# A nanobody against a Ferruginibacter Hpt domain-containing protein

The target, an Hpt domain-containing protein from Ferruginibacter sp.: MIIMEQRLFDLSLLEQIDDKGFIAEILVIYLQDTHRELEQMKRASDTGDTGTIYKTAHKLKGSTGMLQANKLCAILNQIEKIAKDGSETCQLHKLVLTALNEFAQLKTALELHLQKMLTAAPAI

The starting nanobody: QVQLQESGGGLVQAGGSLRLSCAASGSAGLIIRQDWDRQAPGKQRELVATIRANGKTKYADSVKGRFTISRDNAKNTVYLQMNSLKPEDTAVYYCNARLLGPDLRIARYWGQGTQVTVSS

The predicted pose of the binder on its target:
């Protein structure tokens, strides 16, 4: 049995855009927005605000799916489903912390990719 | 830190041409896009032309067919060729650039501007 290491992301959809500058801009914006939105979701989980959790998870699932970051997408999908039901606030809080941890790993991987893009660029 | 320096502005009669240059110097970065903007007296600054990292360009409707943005990567210089100039093109022209830096942040850099005056 061969155990395949799962990739944290796949940029093949984005790379159909033939514009490395635009792709870099998207990744930087994604990292900033996703950090902010996950922190908002954590605060909402502390107060039981399942409406905010639902809306935020739905939005982040879309943008995270663009990067084919399937581990984080799966966690966001669970959060979205549970928040839609309006129950299990303890479970929601634990899942939001799990999403933050998974995002930290994704962030490191994306930043390494951005560094590779930067070192391949012509010097000014 | 990137520094941008415009040149090539001046006084020209209507129907004439000018070529603006924007030379970049300083730290290395990945180019996101480079723009020419202009600001006429008493008006808001407006985007005139854009060149993206992949070389694709866009222009304001008021200058299409008359202005051409281009980039010489070997000289780290962006140009704006302005033909068929009209008095309403009179403005201070600014170049700006958006770059990804080594800190993985996108920053926007502006030149100080160059005056273009088109007389009747």
């Amino acid at each position: 049995m061969i155990i395949m290491e799962q990739r944290l992301f796949d940029l093949s959809l984005l790379e159909q855009i033939d514009d490395k500058g635009f792709i870099a801009e998207i990744l930087v914006i994604y990292l900033q927005d996703t950090h902010r939105e996950l922190e908002q979701m954590k605060r909402a989980s502390d107060t039981g605000d399942t409406g905010t959790i639902y809306k935020t998870a739905h939005k982040l699932k879309g943008s995270t799916g663009m990067l084919q970051a399937n581990k984080l997408c799966a966690i966001l999908n669970q959060i979205e489903k549970i928040a839609k039901d309006g129950s299990e606030t303890c479970q929601l809080h634990k899942l939001v912390l799990t999403a933050l941890n998974e995002f930290a790993q994704l962030k490191t991987a994306l930043e390494l990719h951005l560094q590779k893009m930067l070192t391949a660029a012509p010097a000014i | 830190q990137v520094q941008l320096q415009e040149s090539g502005g001046g006084l020209v009669q209507a129907g004439g041409s000018l070529r603006l240059s924007c030379a970049a110097s300083g730290s290395a970065g990945l180019i996101i896009r480079q723009d020419w903007d202009r600001q006429a007296p008493g008006k808001q600054r407006e985007l005139v032309a854009t060149i993206r990292a992949n070389g694709k360009t866009k222009y304001a409707d008021s200058v299409k067919g008359r202005f051409t943005i281009s980039r010489d990567n070997a000289k780290n210089t962006v140009y704006l060729q302005m033909n068929s100039l009209k008095p309403e093109d009179t403005a201070v022209y600014y170049c700006n650039a958006r770059l990804l830096g080594p800190d993985l942040r996108i920053a926007r850099y502006w030149g100080q501007g160059t005056q273009v005056t088109v007389s009747s």

The site spans two helical stretches of the target, G21 to I29 and E111 to L118, plus loop residues D18, D19 and P122 to I124. Numbering is sequential along each chain, not by an antibody scheme. Every structure and binding effect here is predicted; nothing is measured. The starting nanobody is the current lead until a design outranks it.

## The CDR loops and the helical face

Q: How do I32Q, N54H, L104V and I106R together change affinity for the target?

A: They probably lower it sharply. Originally, binder I32, L104 and I106 pack against the helices, while N54 hydrogen-bonds to target D18's backbone. The variant has no reliable pose, so no single replacement can be blamed.

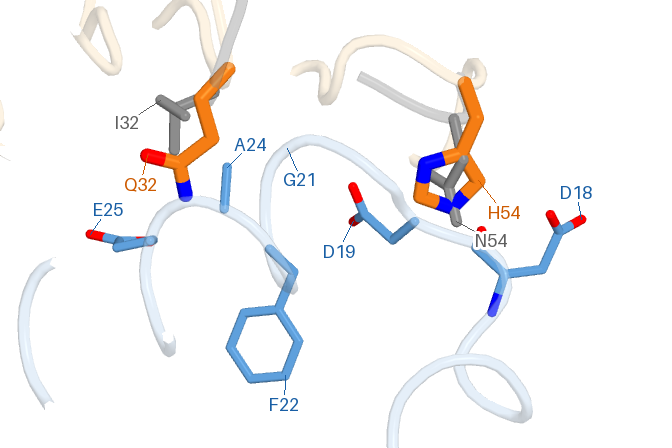
N54H and I32Q laid onto the earlier pose near target D18, D19, G21 and E25, with old side chains gray, new ones orange and target residues blue. Dashes in these pictures mark polar contacts in a single prediction; the text follows the consensus of the predictions, so the two can differ.

Q: With G26M, I32K, R98K and P102Y, does the binder become less sticky?

A: Yes, far less, the prediction says. Binder G26 and R98 only graze the target, but I32 lies against target G21 and E25, and P102's backbone hydrogen-bonds to target Q115. No convincing complex emerges to show which change matters.

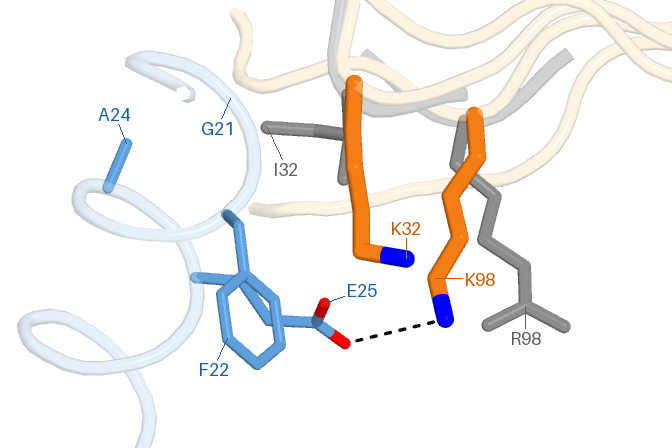
I32K and R98K near target G21, F22, A24 and E25.

Q: Would N54T leave the nanobody binding any differently from the current lead?

A: Yes, much more weakly, as modelled. Binder N54 bonds to target D18's backbone and rests on D19; threonine instead meets target E25 in a different pose. Its shorter, branched side chain may be unable to replace the amide.

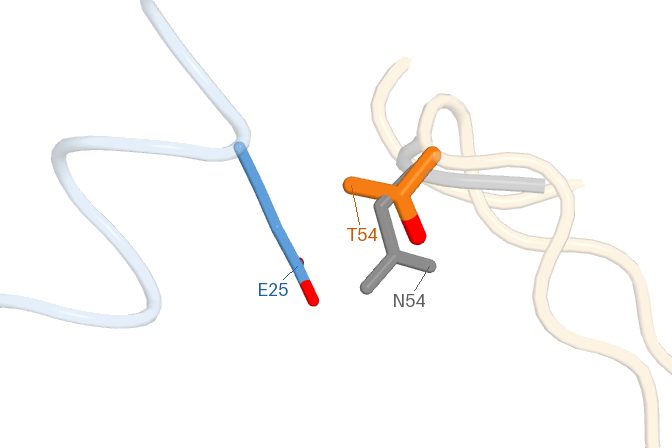
N54T near target E25, with the old binder laid onto the new pose.

Q: Would G29F, R33S, Q34T and L100I make a stronger or a weaker candidate?

A: Stronger, by prediction, and this design becomes the current lead. Binder L100 only brushes the helices, whereas I100 packs on target A24 and V28. Position 29 still touches lightly, and 33 and 34 still lack steady contacts.

Elsewhere, binder L30 gains target L118 and R98 forms a salt bridge with target E25, while A28 loses target A123 and I32 loses target G21. Better hydrophobic packing may help, but the credit belongs to the set.

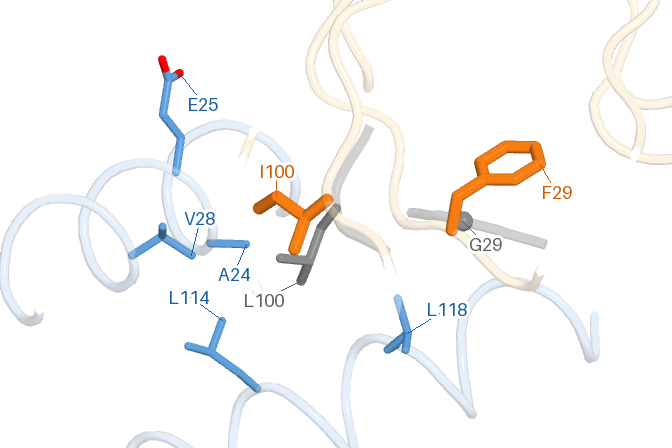
L100I and G29F near target A24, V28, L114 and L118.

Q: What is the expected binding outcome of L30I?

A: Probably improved binding, so it joins the current lead. Like leucine, isoleucine contacts target M117 and L118, but it adds target A24. Branching nearer the backbone seems to let it bridge both helices.

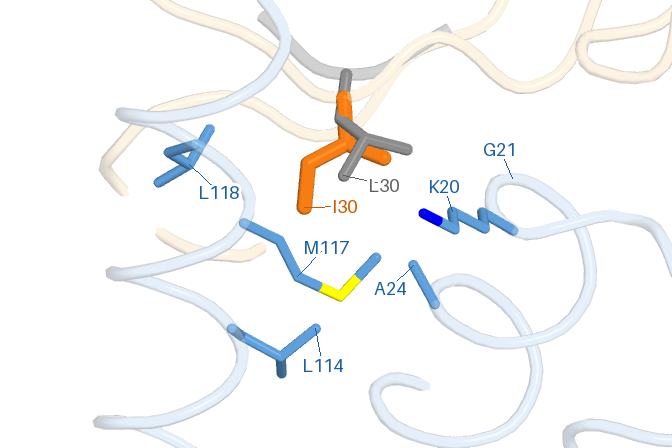
L30I among target A24, M117 and L118.

Q: What do A28I, A53G, N54K and P102E do to affinity?

A: They probably reduce it greatly. The pose shifts, and binder positions 28, 54 and 102 lose their contacts with target L118, D18/D19 and Q115, respectively. Position 53 remains marginal, and binder I30 leaves target A24 and M117. Even with acidic residues nearby, the lysine finds no steady partner.

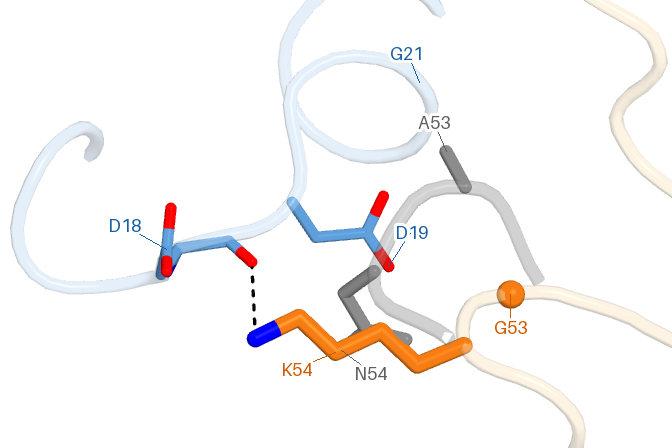
N54K and A53G near target D18, D19 and G21.

Q: Is a design with A28I, G101D, P102E and R108D less sticky?

A: Yes, it is predicted to be much less so. In the current lead, binder A28 and G101 lie by target L118, P102 bonds to target Q115, and R108 has no steady partner. Added negative charge may suit this partly acidic site poorly, but without a dependable pose that is a guess.

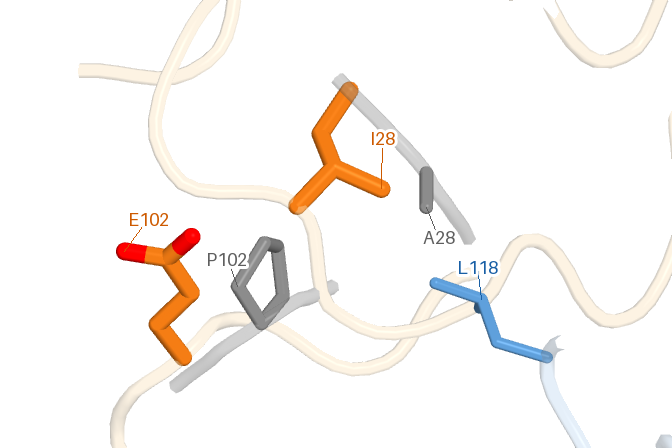
P102E and A28I near target L118.

Q: Would P102I bind any differently from the current lead?

A: Essentially no differently, as computed, and it is not kept. The backbone hydrogen bond to target Q115 gives way to a glancing contact with target L118. That bond appears dispensable.

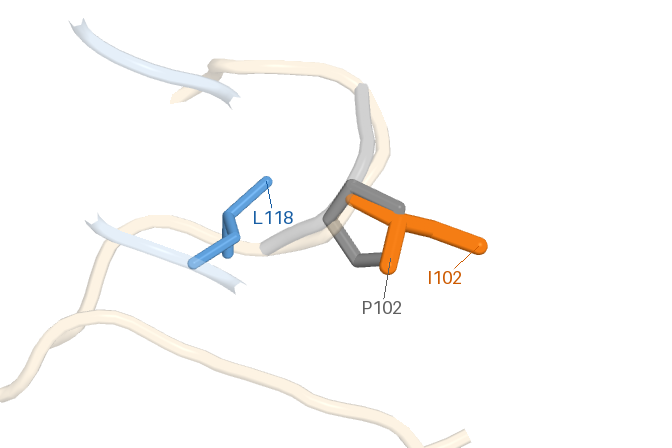
P102I beside target L118.

## CDR1 and CDR2 around target D18 to E25

Q: Is I30F a stronger or a weaker candidate?

A: Much weaker, the model suggests. Phenylalanine keeps target A24 and M117 and adds K20 and G21, but loses L118. The ring may fit between the helices less well than leucine or isoleucine, despite touching more residues.

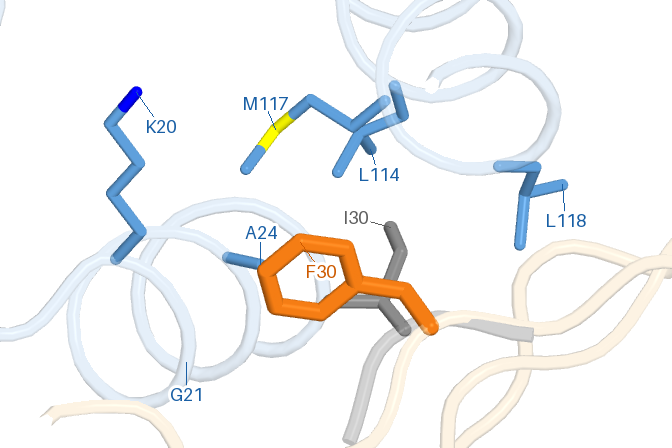
I30F among target K20, G21, A24, M117 and L118.

Q: What should we expect from I32Q alone?

A: Probably greatly diminished binding. Isoleucine packs against target E25; glutamine instead contacts target G21 and hydrogen-bonds to its backbone. The new bond apparently fails to repay the lost nonpolar packing.

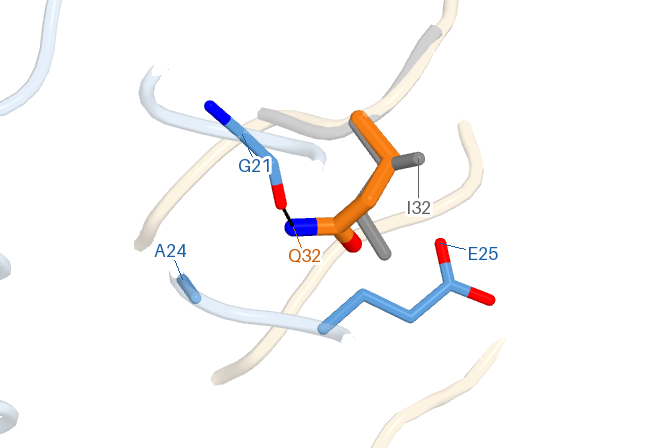
I32Q near target G21, A24 and E25.

Q: How does N54Y change affinity?

A: It probably lowers it steeply. Tyrosine trades the bond to target D18 for packing on target I17 and a backbone hydrogen bond to D19. Binder R71 displaces R52 as the salt-bridge partner of target D19, I30 and A53 gain contacts, and I106 loses target E25. As with threonine, the interface rearranges, suggesting that asparagine helps position the binder.

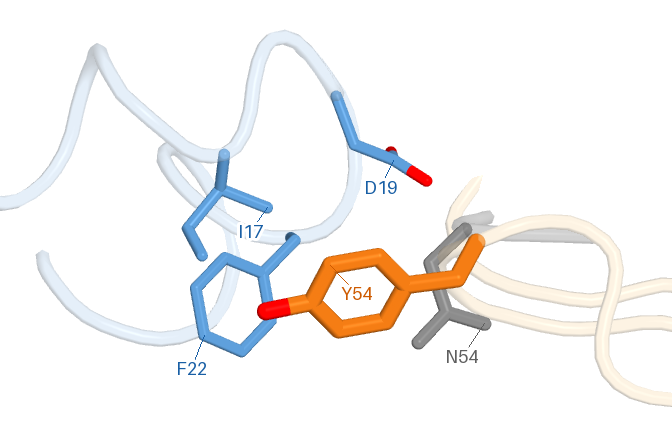
N54Y near target I17, D19 and F22, with the old binder laid onto the new pose.

## The flanks of the site and CDR3

Q: Do I31M, I32P, I100W and L104M make the binder less sticky?

A: Yes, markedly so in the prediction. All four original residues pack on the target: I31 on its A123 and I124, I32 on E25, I100 on A24 and V28, and L104 on E111 and L114. No trustworthy pose remains. Proline could distort CDR1 or tryptophan could crowd the helices, but neither is tested alone.

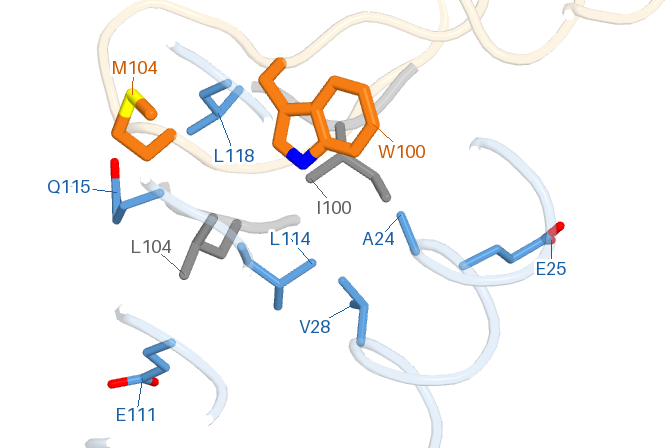
I100W and L104M laid onto the earlier pose near target A24, V28, E111 and L114.

Q: Would T34S alter binding?

A: Hardly at all, by prediction, so threonine stays. In the current lead, binder T34 hydrogen-bonds to the backbone of target I124, which serine only skims. This bond to the chain's end seems to contribute little.

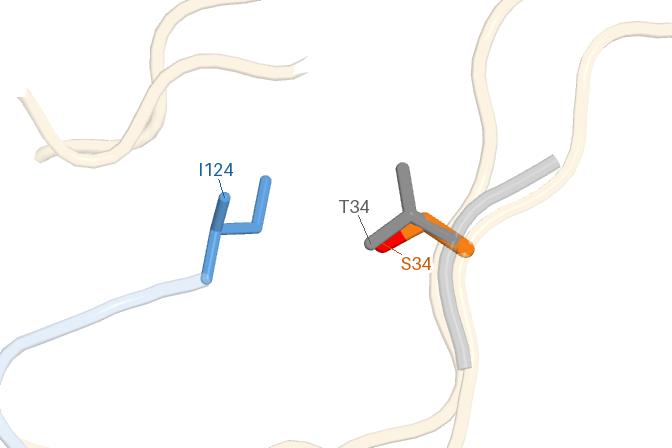
T34S beside target I124.

Q: Does R52V give a stronger or a weaker candidate?

A: Neither; it is modelled as about equivalent and is not adopted. The salt bridge with target D19 dwindles to a faint touch. Perhaps water competes so well for these charges that pairing them adds little.

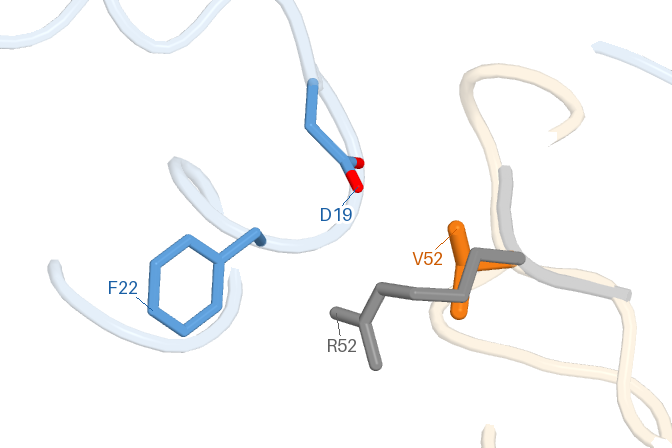
R52V near target D19 and F22.

Q: What is the expected outcome of A28W, I30D, I32L and L104Y?

A: Probably far poorer binding. All four positions pack against the helices in the current lead, and the variant cannot be placed with confidence. Aspartate beside hydrophobic target A24, M117 and L118 is a plausible liability, though the two new rings could also obstruct binding.

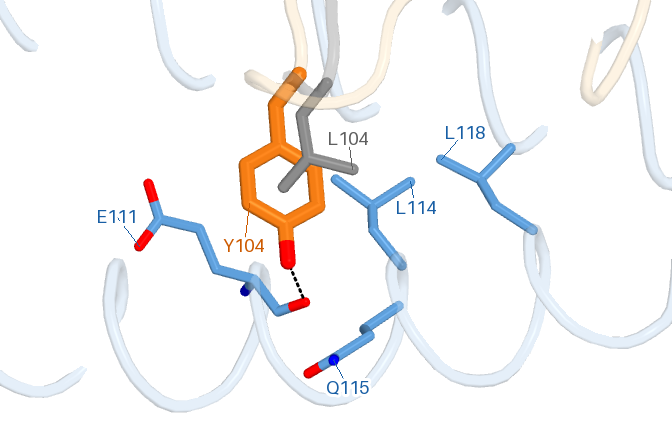
L104Y near target E111, L114, Q115 and L118.

Q: How does L104A affect affinity?

A: It probably weakens it severely. Binder L104 lies against target E111 and L114, and trimming it to a methyl group leaves no credible pose. Leucine's nonpolar bulk appears to anchor CDR3. Shape may matter too, although valine, methionine and tyrosine appear here only alongside other replacements.

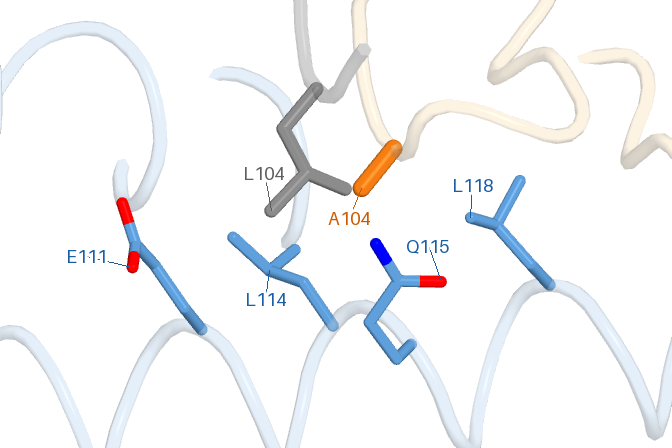
L104A laid onto the earlier pose near target E111, L114, Q115 and L118.

Q: With D103N, does the binder become less sticky?

A: No, it is predicted to be about equally sticky, and the current lead stands. Neither aspartate nor asparagine makes steady contact with the target, which may be why removing the charge matters little.

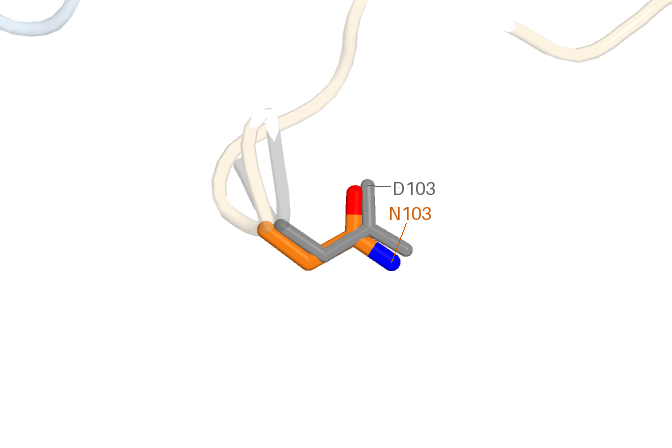
D103N, with no target residue close enough to be drawn.

## The whole interface

The best design carries G29F, L30I, R33S, Q34T and L100I. Its interface is modelled with confidence, and its predicted binding is far better than the starting nanobody's.

Its sequence: QVQLQESGGGLVQAGGSLRLSCAASGSAFIIISTDWDRQAPGKQRELVATIRANGKTKYADSVKGRFTISRDNAKNTVYLQMNSLKPEDTAVYYCNARLIGPDLRIARYWGQGTQVTVSS

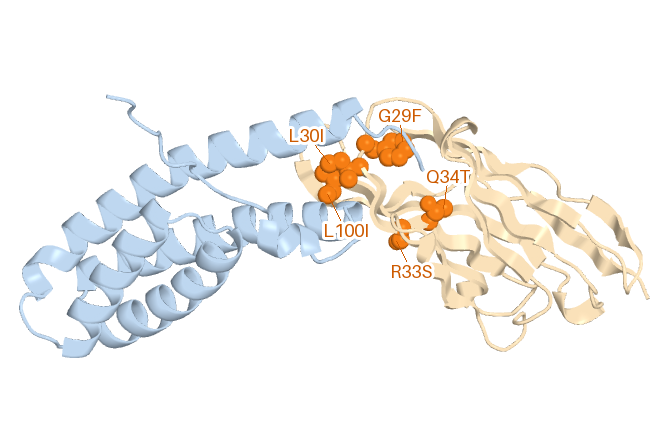
The final complex, target pale blue and binder pale orange, with side chains that differ from the start as orange spheres.

The predictions favor branched aliphatic side chains against the helices: binder I30 across target A24, M117 and L118, I32 on target E25, and L104 on target E111 and L114. They also favor N54, whose small amide reaches target D18's backbone.

Other modelled contacts have no individual test. Binder I100 and I106 cover target V28, R98 pairs with target E25, and F29, I31 and nearby framework residues hold the target's C-terminal tail. The polar contacts of binder T34, R52 and P102 each appear expendable, as does the charge of D103.

The predictions argue against a ring at binder position 30, glutamine at 32, threonine or tyrosine at 54, and alanine at 104. Above all, they favor preserving side-chain fit over simply adding contacts or hydrogen bonds.